Side-chain edits in a nanobody directed at a bacterial relaxase domain

An isoleucine, set in a loop between a cysteine and an aspartate, offers a hydrophobic foothold at the binding site on the target, a bacterial relaxase/mobilization nuclease domain-containing protein. Neighbouring loops, a strand and helical segments complete the site and contribute several acidic side chains. All structures and binding effects described here come from computer modelling, and none has been measured.

Target sequence: MATTKIFSISADDLAALNYIANPDKTDNGRLIITEGCSSDPLQASHDFAEIRKHGTDKSSVLAQHFIVCFKPGEITPERALQLGQEICEHFLKGEYQYFMTCYIDKNHTHLHVVFNKTNCIDGRTF

Starting nanobody (VHH) sequence: EVQLVESGGGLVQAGGSLRLSCVASGITISGNKMAWYRQPPGNERDWVATITPRRTAYADSVKGRFTVSRDNAKNTLYLQMNSLEPEDTATYYCWDMNSRIWGQGTLVTVSS

Here is the predicted structure of the unmutated complex.
């Protein structure tokens, strides 16, 4: 069964986006899905920052990092991404920008999702 | 080529009304997350209102006075602005979040 983890990103959401988009882990960038932002990490960080201008939250939080870990052989990367889209639609309701990748390194399949703290519809904080 | 073209701006007295239009071409907007922003002279761009298939949302400063809507047959986003105040003076932009395209803007001037 898959396990999940979520934590806040406060210092550098571009560094987080670059980290999860590592071409060595994402089949040279093939295993990336985004919502409301560019698939280029630099441009995505700017897309997130523009939406954060909506919000009134003055805290240092920039984004959230959500991880789903699968057992070895449990799922294909493509099916994992599809499942990740379904999870994000359910959890975020299409109201947050997100950058999702699937890691296929030697241990097991992971989904990484970095999503903006700011709801792009009303500016409220997640 | 994807374009958003705003119109309907102009000079209006305080207390008056205007309706802004944003016509999209090169994309279909029905189902998209669309927004209005405004940039007062000499200031940063501020969010005004958002519309999605599920709901609308408004900045506190315009709630009850402004209404965002869309006409899918005309591929057009609207902003109805009532009870206008001098503080509403700005260039108004529409934005399509899905394509990340901005319009060119339409100027609204509210005189006292």
């Amino acid at each position: 069964m898959a396990t999940t983890k979520i934590f806040s990103i406060s210092a550098d959401d571009l560094a987080a986006l670059n980290y999860i988009a590592n071409p060595d882990k994402t089949d040279n960038g093939r295993l990336i899905i985004t919502e409301g932002c560019s698939s280029d990490p630099l441009q995505a960080s700017h897309d997130f920052a523009e939406i954060r201008k909506h919000g009134t939250d003055k805290s240092s939080v920039l984004a959230q990092h959500f991880i789903v870990c699968f057992k070895p052989g449990e799922i294909t990367p493509e099916r994992a991404l599809q499942l990740g889209q379904e999870i994000c639609e359910h959890f975020l309701k299409g109201e947050y920008q997100y950058f999702m990748t699937c890691y296929i390194d030697k241990n097991h399949t992971h989904l990484h999702v970095v999503f903006n703290k700011t709801n792009c519809i009303d500016g409220r904080t997640f | 080529e994807v374009q958003l073209v705003e119109s309907g701006g102009g000079l209006v007295q305080a207390g008056g009304s205007l309706r802004l239009s944003c016509v999209a071409s090169g994309i279909t907007i029905s189902g998209n997350k669309m927004a209005w922003y405004r940039q007062p002279p000499g200031n940063e761009r501020d969010w005004v209102a958002t519309i999605t298939p599920r709901r609308t949302a408004y900045a506190d400063s315009v709630k009850g006075r402004f209404t965002v809507s869309r006409d899918n047959a005309k591929n057009t986003l609207y902003l109805q602005m009532n009870s206008l105040e001098p503080e509403d003076t700005a260039t108004y932009y529409c934005w399509d979040m899905n394509s990340r395209i901005w319009g060119q803007g339409t100027l609204v001037t509210v005189s006292s």

Numbering runs sequentially along each chain rather than by an antibody scheme. Target residues are labelled as such, and all others belong to the binder. Each round edits the best design so far, called the template, and is compared with it.

In the starting model, K33 of CDR1 and T50, T52, R55 and A57 of CDR2 surround target I121. Framework residues Y37 and W47 lie against target H54, while CDR3 reaches target C37, S38, I51 and C120.

Round 1. T52N/R100Y decreases predicted affinity. In the template, T52 rests on target I121, and R100 of CDR3 lies along target C37 and S38. The variant has no reliable bound model, so the loss cannot be assigned to either the new amide or the exchange of a positive charge for an aromatic ring.

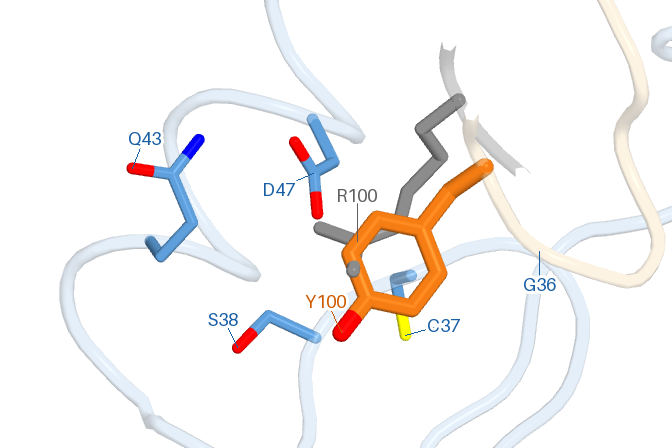
R100Y near target G36, C37, S38 and D47, with the old side chain in gray, the new one in orange and target residues in blue. Here and below, any dashes link polar atoms that lie close in one sampled model; a bond that most other predictions lack is treated as absent in the text.

Round 2. T52R alone is predicted to diminish binding sharply. A compact threonine against target I121 becomes a long, charged arginine, and the complex is no longer modelled with confidence. The position probably has too little room for it.

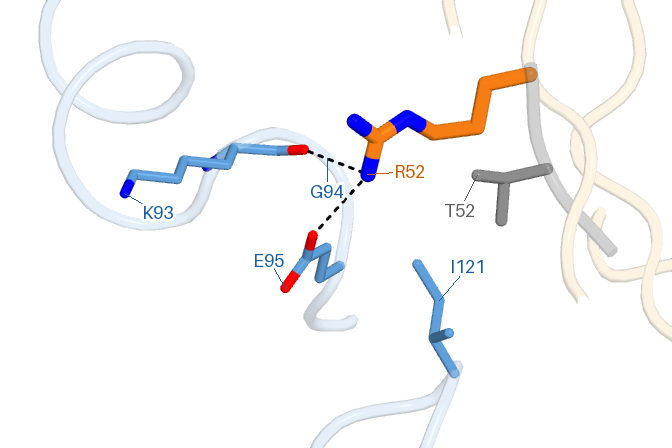
T52R near target K93, G94, E95 and I121.

Round 3. T52R/R54P/R55Q, all in CDR2, is far inferior by the score. Besides repeating T52R, it removes the salt bridges from R54 to target E89 and from R55 to target E95 and D122. No dependable pose emerges. Because T52R is already very costly alone, the result says little about the other edits.

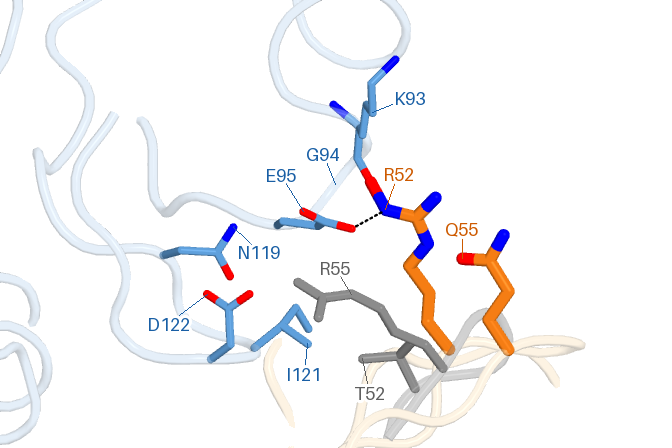
T52R and R55Q near target E95, I121 and D122.

Round 4. With A57I, predicted affinity decreases steeply. The methyl group of A57 sits against target I121 and D122, whereas the isoleucine variant cannot be placed reliably. Although the neighbouring isoleucine is hydrophobic, a larger branched side chain here plausibly holds CDR2 away from the target loop.

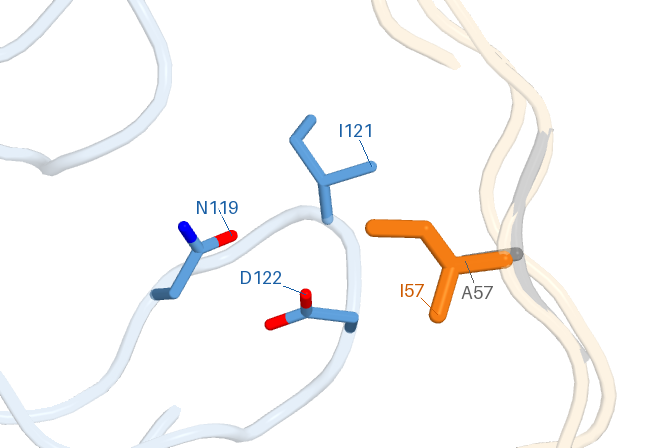
A57I, laid onto the template's pose, near target N119, I121 and D122.

Round 5. K33L/N98H is inferior by the score. K33 forms a salt bridge with target E35, hydrogen bonds to the backbone of target G94 and touches target I121, while N98 of CDR3 has no stable partner. Leucine can make neither polar interaction, which may contribute, but the variant's pose is too uncertain to tell.

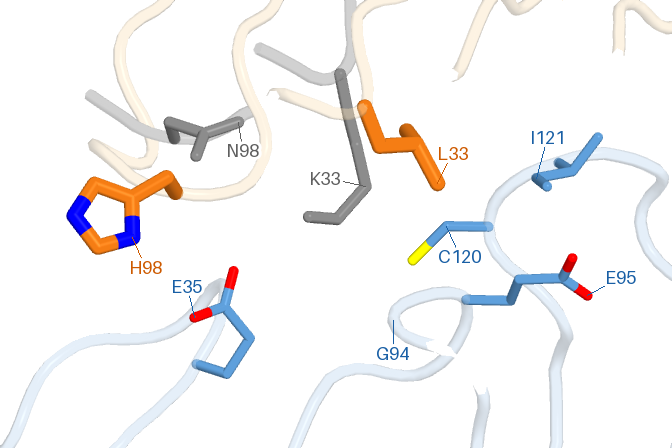
K33L and N98H near target E35, G94, C120 and I121.

Round 6. K33Y/R100Y is predicted to diminish binding greatly. Tyrosines replace both the lysine paired with target E35 and the arginine beside target C37 and S38. Lost charge or added bulk could be responsible, and no credible complex is available to separate them.

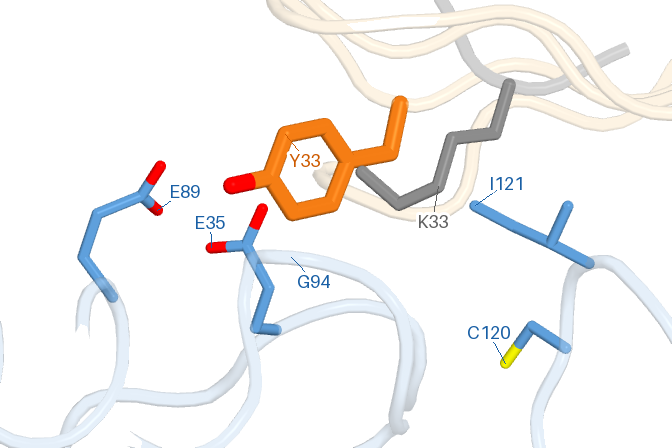
K33Y near target E35, G94, C120 and I121.

Round 7. Predicted affinity decreases with G31N/M97F/S99N. G31 in CDR1 and S99 in CDR3 make no persistent contact, whereas M97 leans on target C120. A rigid ring may fit there less easily than flexible methionine, although the edits are not separated and the binding mode is unresolved.

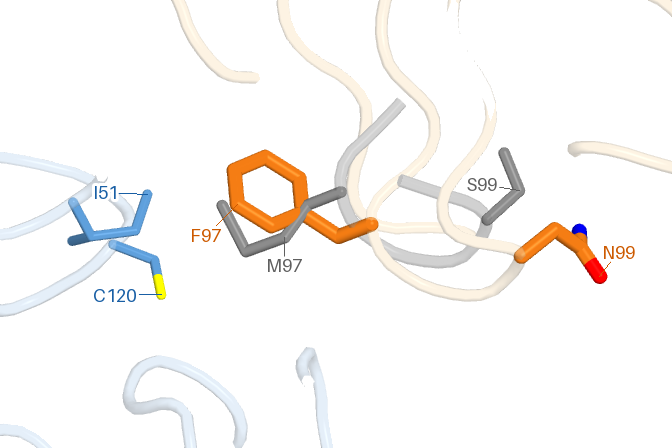
M97F and S99N, with target I51 and C120.

Round 8. K33Y/M97N is markedly inferior by the score, and its placement on the target is uncertain. It gives up the salt bridge to target E35 and puts a short polar amide where methionine meets target C120. Both K33Y variants so far fare very poorly, which casts suspicion on the tyrosine without isolating it. The starting design remains the template.

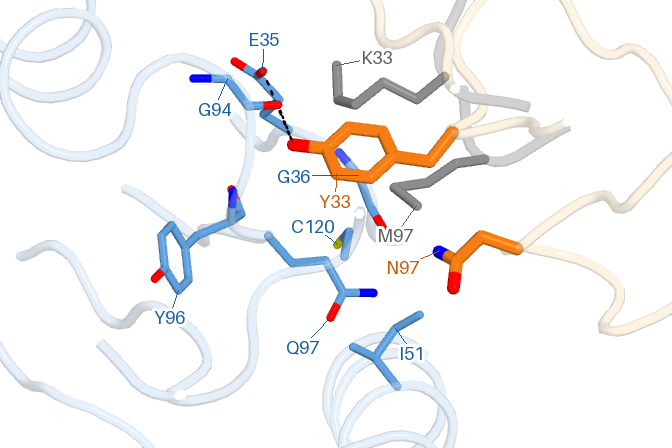
K33Y and M97N near target E35, G94, Y96 and C120.

Round 9. K33L/T52N/N98H is predicted to boost binding greatly. L33 gives up the lysine's polar contacts and packs against target C120 and I121, a good match for a nonpolar side chain. H98 takes over target E35 through a hydrogen bond, and N52 stays on target I121. M97 gains contact with target E35 and Y96, while R54 loses its salt bridge to target E89 and W47 leaves target D122.

Only T52N distinguishes this variant from that of round 5, yet T52N also belongs to the unfavourable pair of round 1. The edits therefore seem to depend on one another, in a way that the contact made by N52 does not explain. All three enter the template.

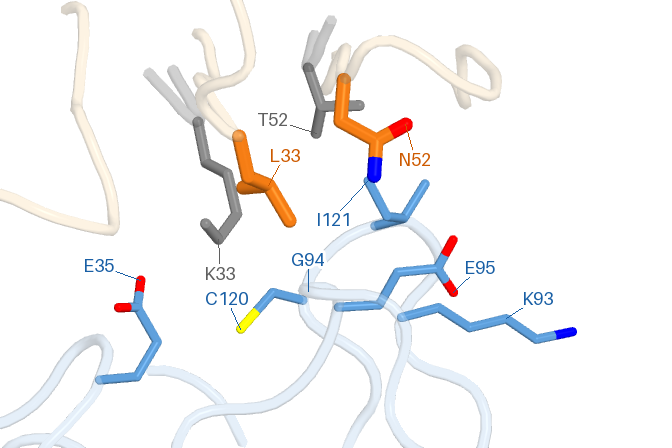
K33L and T52N near target E35, G94, C120 and I121.

Round 10. With R100Y alone, predicted affinity increases. Tyrosine keeps the arginine's packing on target G36, C37 and S38 but lacks its hydrogen bond to the target C37 backbone. W95 gains contact with target C120, and M97 loses target E35. A flat ring may cover this loop of small residues better, and the losses in rounds 1 and 6 may reflect the accompanying edits or the earlier template. Y100 is carried forward.

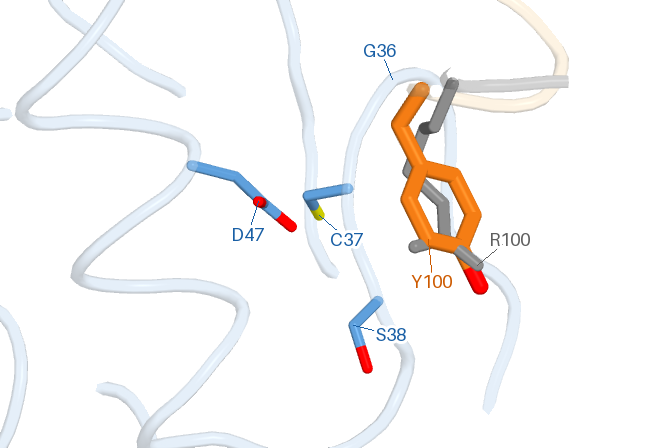
R100Y beside target G36, C37, S38 and D47.

Round 11. S99N leaves predicted affinity essentially unchanged. Neither serine nor asparagine engages the target steadily, which is consistent with a tolerant position. Contacts shift elsewhere, with N52 gaining a hydrogen bond to target E95 and T50 losing one to the target I121 backbone, but bring no net benefit. The template keeps S99.

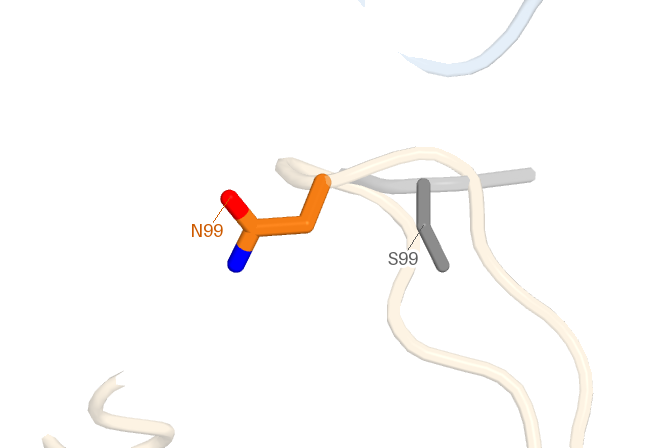
S99N, with no target residue close enough to be drawn.

Round 12. R55I/Y100I is predicted to diminish binding severely. I100 contacts the same target loop as the tyrosine, and I55 still touches target I121, but the salt bridges from R55 to target E95 and D122 are gone. R54 and A57 also lose packing on target K93 and D122, respectively. The missing charge is the likelier cause, though a cost from Y100I cannot be excluded.

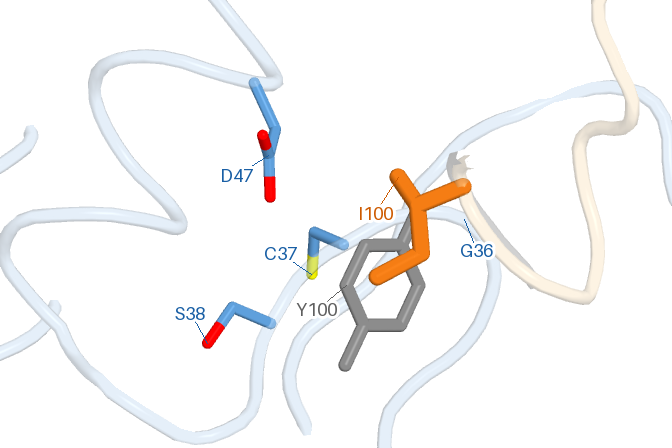
Y100I beside target G36, C37, S38 and D47.

Round 13. The single edit W95F is far inferior by the score. In CDR3, W95 reaches target I51 and C120, whereas the smaller phenylalanine makes no lasting contact. T50 also loses its hydrogen bond to the target I121 backbone, and a new one from Y100 to target D47 does not compensate. The larger indole probably fills space or supports neighbouring binder residues in a way a phenyl ring cannot.

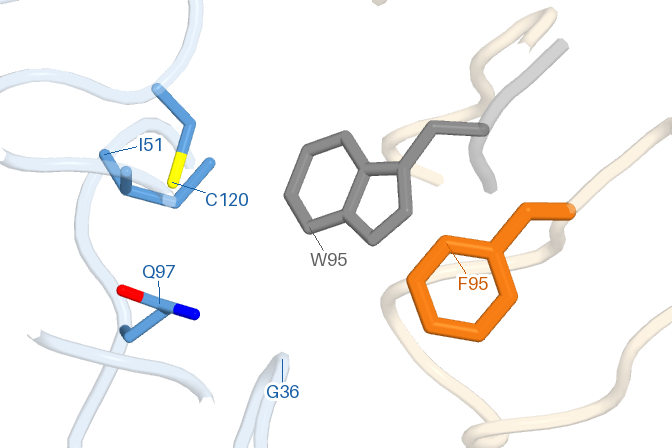
W95F near target G36, I51, Q97 and C120.

Round 14. Predicted affinity decreases strongly with R54Y/R55H/M97I, and no trustworthy pose is found. In this template both arginines pair with target E95, R55 also pairs with target D122, and M97 packs on target Y96 and C120. Stripping positive charge from opposite the acidic residues is a plausible cause, although the branched isoleucine may also fit poorly.

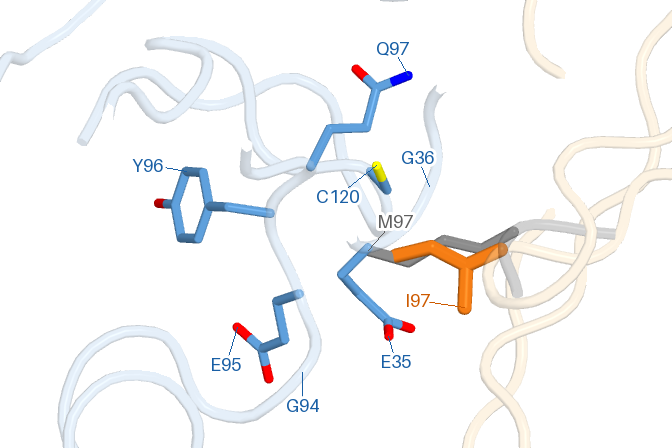
M97I near target E35, G36, Y96 and C120.

Round 15. L33F/Y100R ranks far below the template in predicted binding. It enlarges the leucine on target C120 and I121 and reverses round 10 beside target C37 and S38. The variant does not settle into a convincing complex. Because R100 was compatible with a defined interface in round 9, crowding by phenylalanine may account for much of the loss.

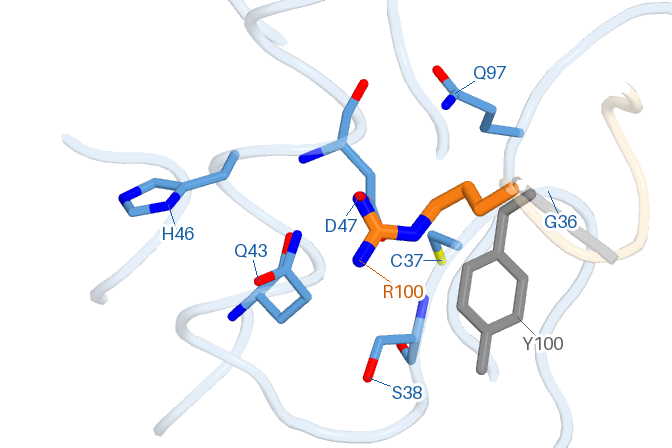
Y100R, laid onto the template's pose, near target G36, C37, S38 and D47.

Round 16. L33E/R54D/A57M is predicted to diminish binding substantially, and its contacts cannot be read with confidence. Carboxylates replace the leucine on target C120 and I121 and the arginine paired with target E95, while methionine adds bulk where A57 meets target I121 and D122. Burial of charge, repulsion and crowding could each contribute.

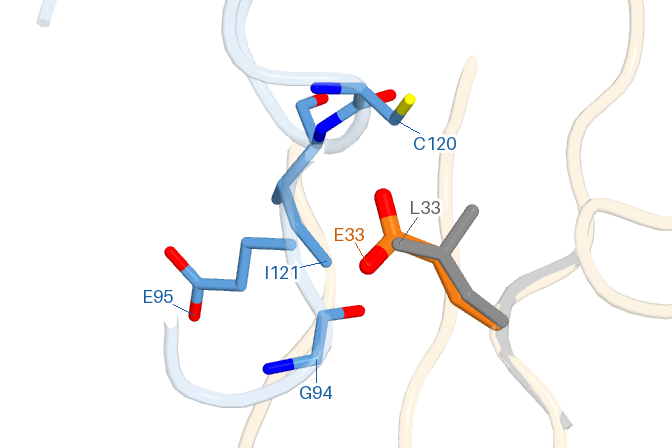
L33E, laid onto the template's pose, near target G94, E95, C120 and I121.

Round 17. A57G/S99N is superior by the score. Where alanine packs on target I121 and D122, glycine only grazes target I121, and N99 remains without a steady partner. Y37 gains contact with target E50, T50 with target C120 and H98 with target E35. Meanwhile, W95 loses its target contacts and T50 loses its hydrogen bond to the target I121 backbone.

Since S99N alone is neutral on the same template, the gain probably comes from A57G, perhaps by letting the binder reseat around the target loop. Both edits join the template.

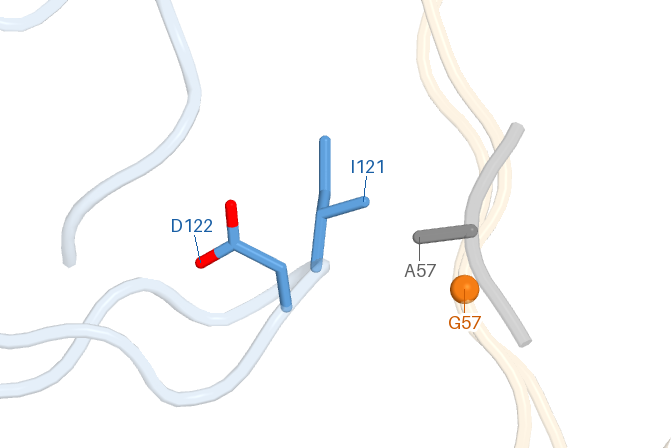
A57G beside target I121 and D122.

Round 18. With T50W/G57V/Y100K, predicted affinity decreases heavily and the bound arrangement becomes uncertain. In the template, T50 packs on target C120 and I121 and hydrogen bonds to the target C120 backbone, while Y100 hydrogen bonds to target D47. The edits disturb both regions and refill position 57. Crowding around target I121 would agree with round 4, but no edit is isolated.

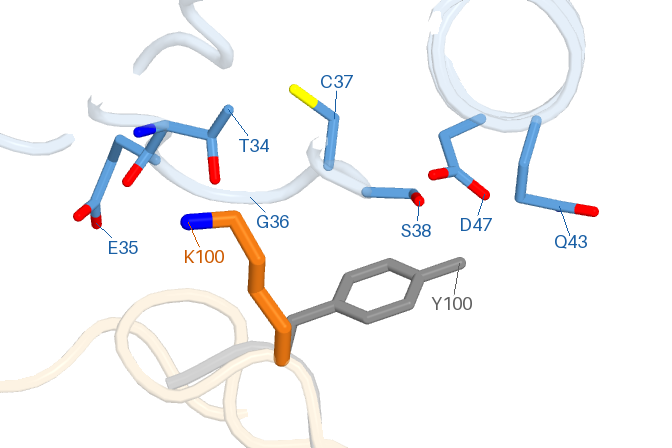
Y100K, laid onto the template's pose, near target G36, C37, S38 and D47.

Round 19. N52F/R54W is much inferior by the score and yields no well-defined complex. Bulky aromatics replace the asparagine on target I121 and the arginine that hydrogen bonds to the target K93 backbone. The result fits the limited room at position 52 inferred in round 2, although losing R54 may matter too.

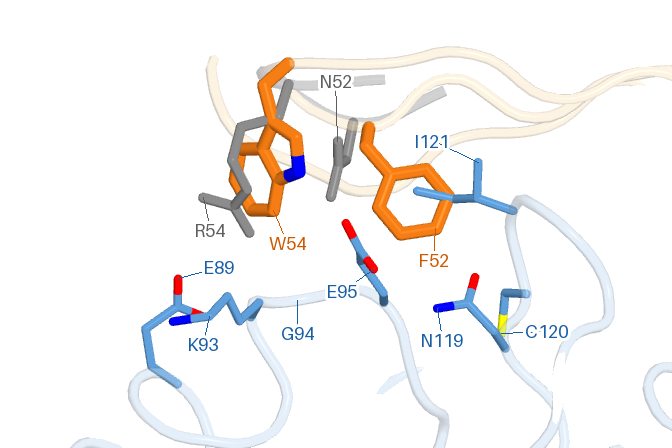
N52F and R54W, laid onto the template's pose, near target K93, E95 and I121.

The best design overall is that of round 17, which carries K33L/T52N/A57G/N98H/S99N/R100Y. It is far superior to the start in predicted binding, and its interface is modelled with confidence.

Final sequence: EVQLVESGGGLVQAGGSLRLSCVASGITISGNLMAWYRQPPGNERDWVATINPRRTGYADSVKGRFTVSRDNAKNTLYLQMNSLEPEDTATYYCWDMHNYIWGQGTLVTVSS

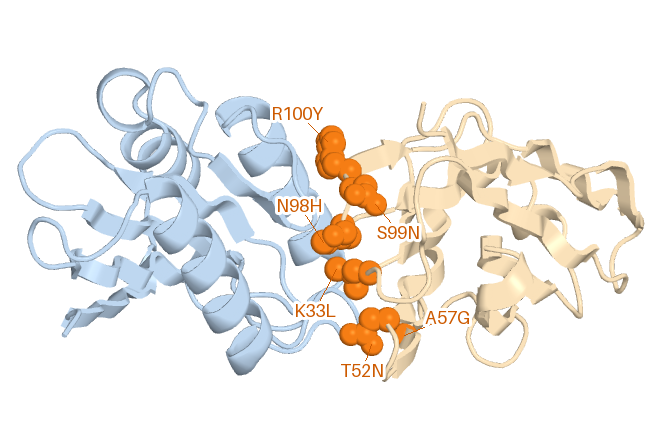
The final complex, with the target in pale blue, the binder in pale orange and the side chains that differ from the start as orange spheres.

For this target, the predictions favor a close, uncrowded fit around target C120 and I121. This comes from leucine at binder position 33, compact polar residues at 50 and 52, glycine at 57 and methionine at 97, which also makes a backbone hydrogen bond with target G36. Around that core, R55 pairs with target E95 and D122, R54 holds the target K93 backbone, H98 hydrogen bonds to target E35, and Y100 covers target C37 and S38 while bonding to target D47. L33, N52 and H98 are favored as a set. The framework adds Y37, E44 and W47 against target E50, K53 and H54, respectively, although these positions are untested.

The predictions disfavor enlarging positions 52 and 57 and shrinking W95, even though the tryptophan has no steady target contact in the final model. With less certainty, because the evidence comes from combined edits, they also argue against aromatic or acidic residues at position 33 and against removing the CDR2 arginines.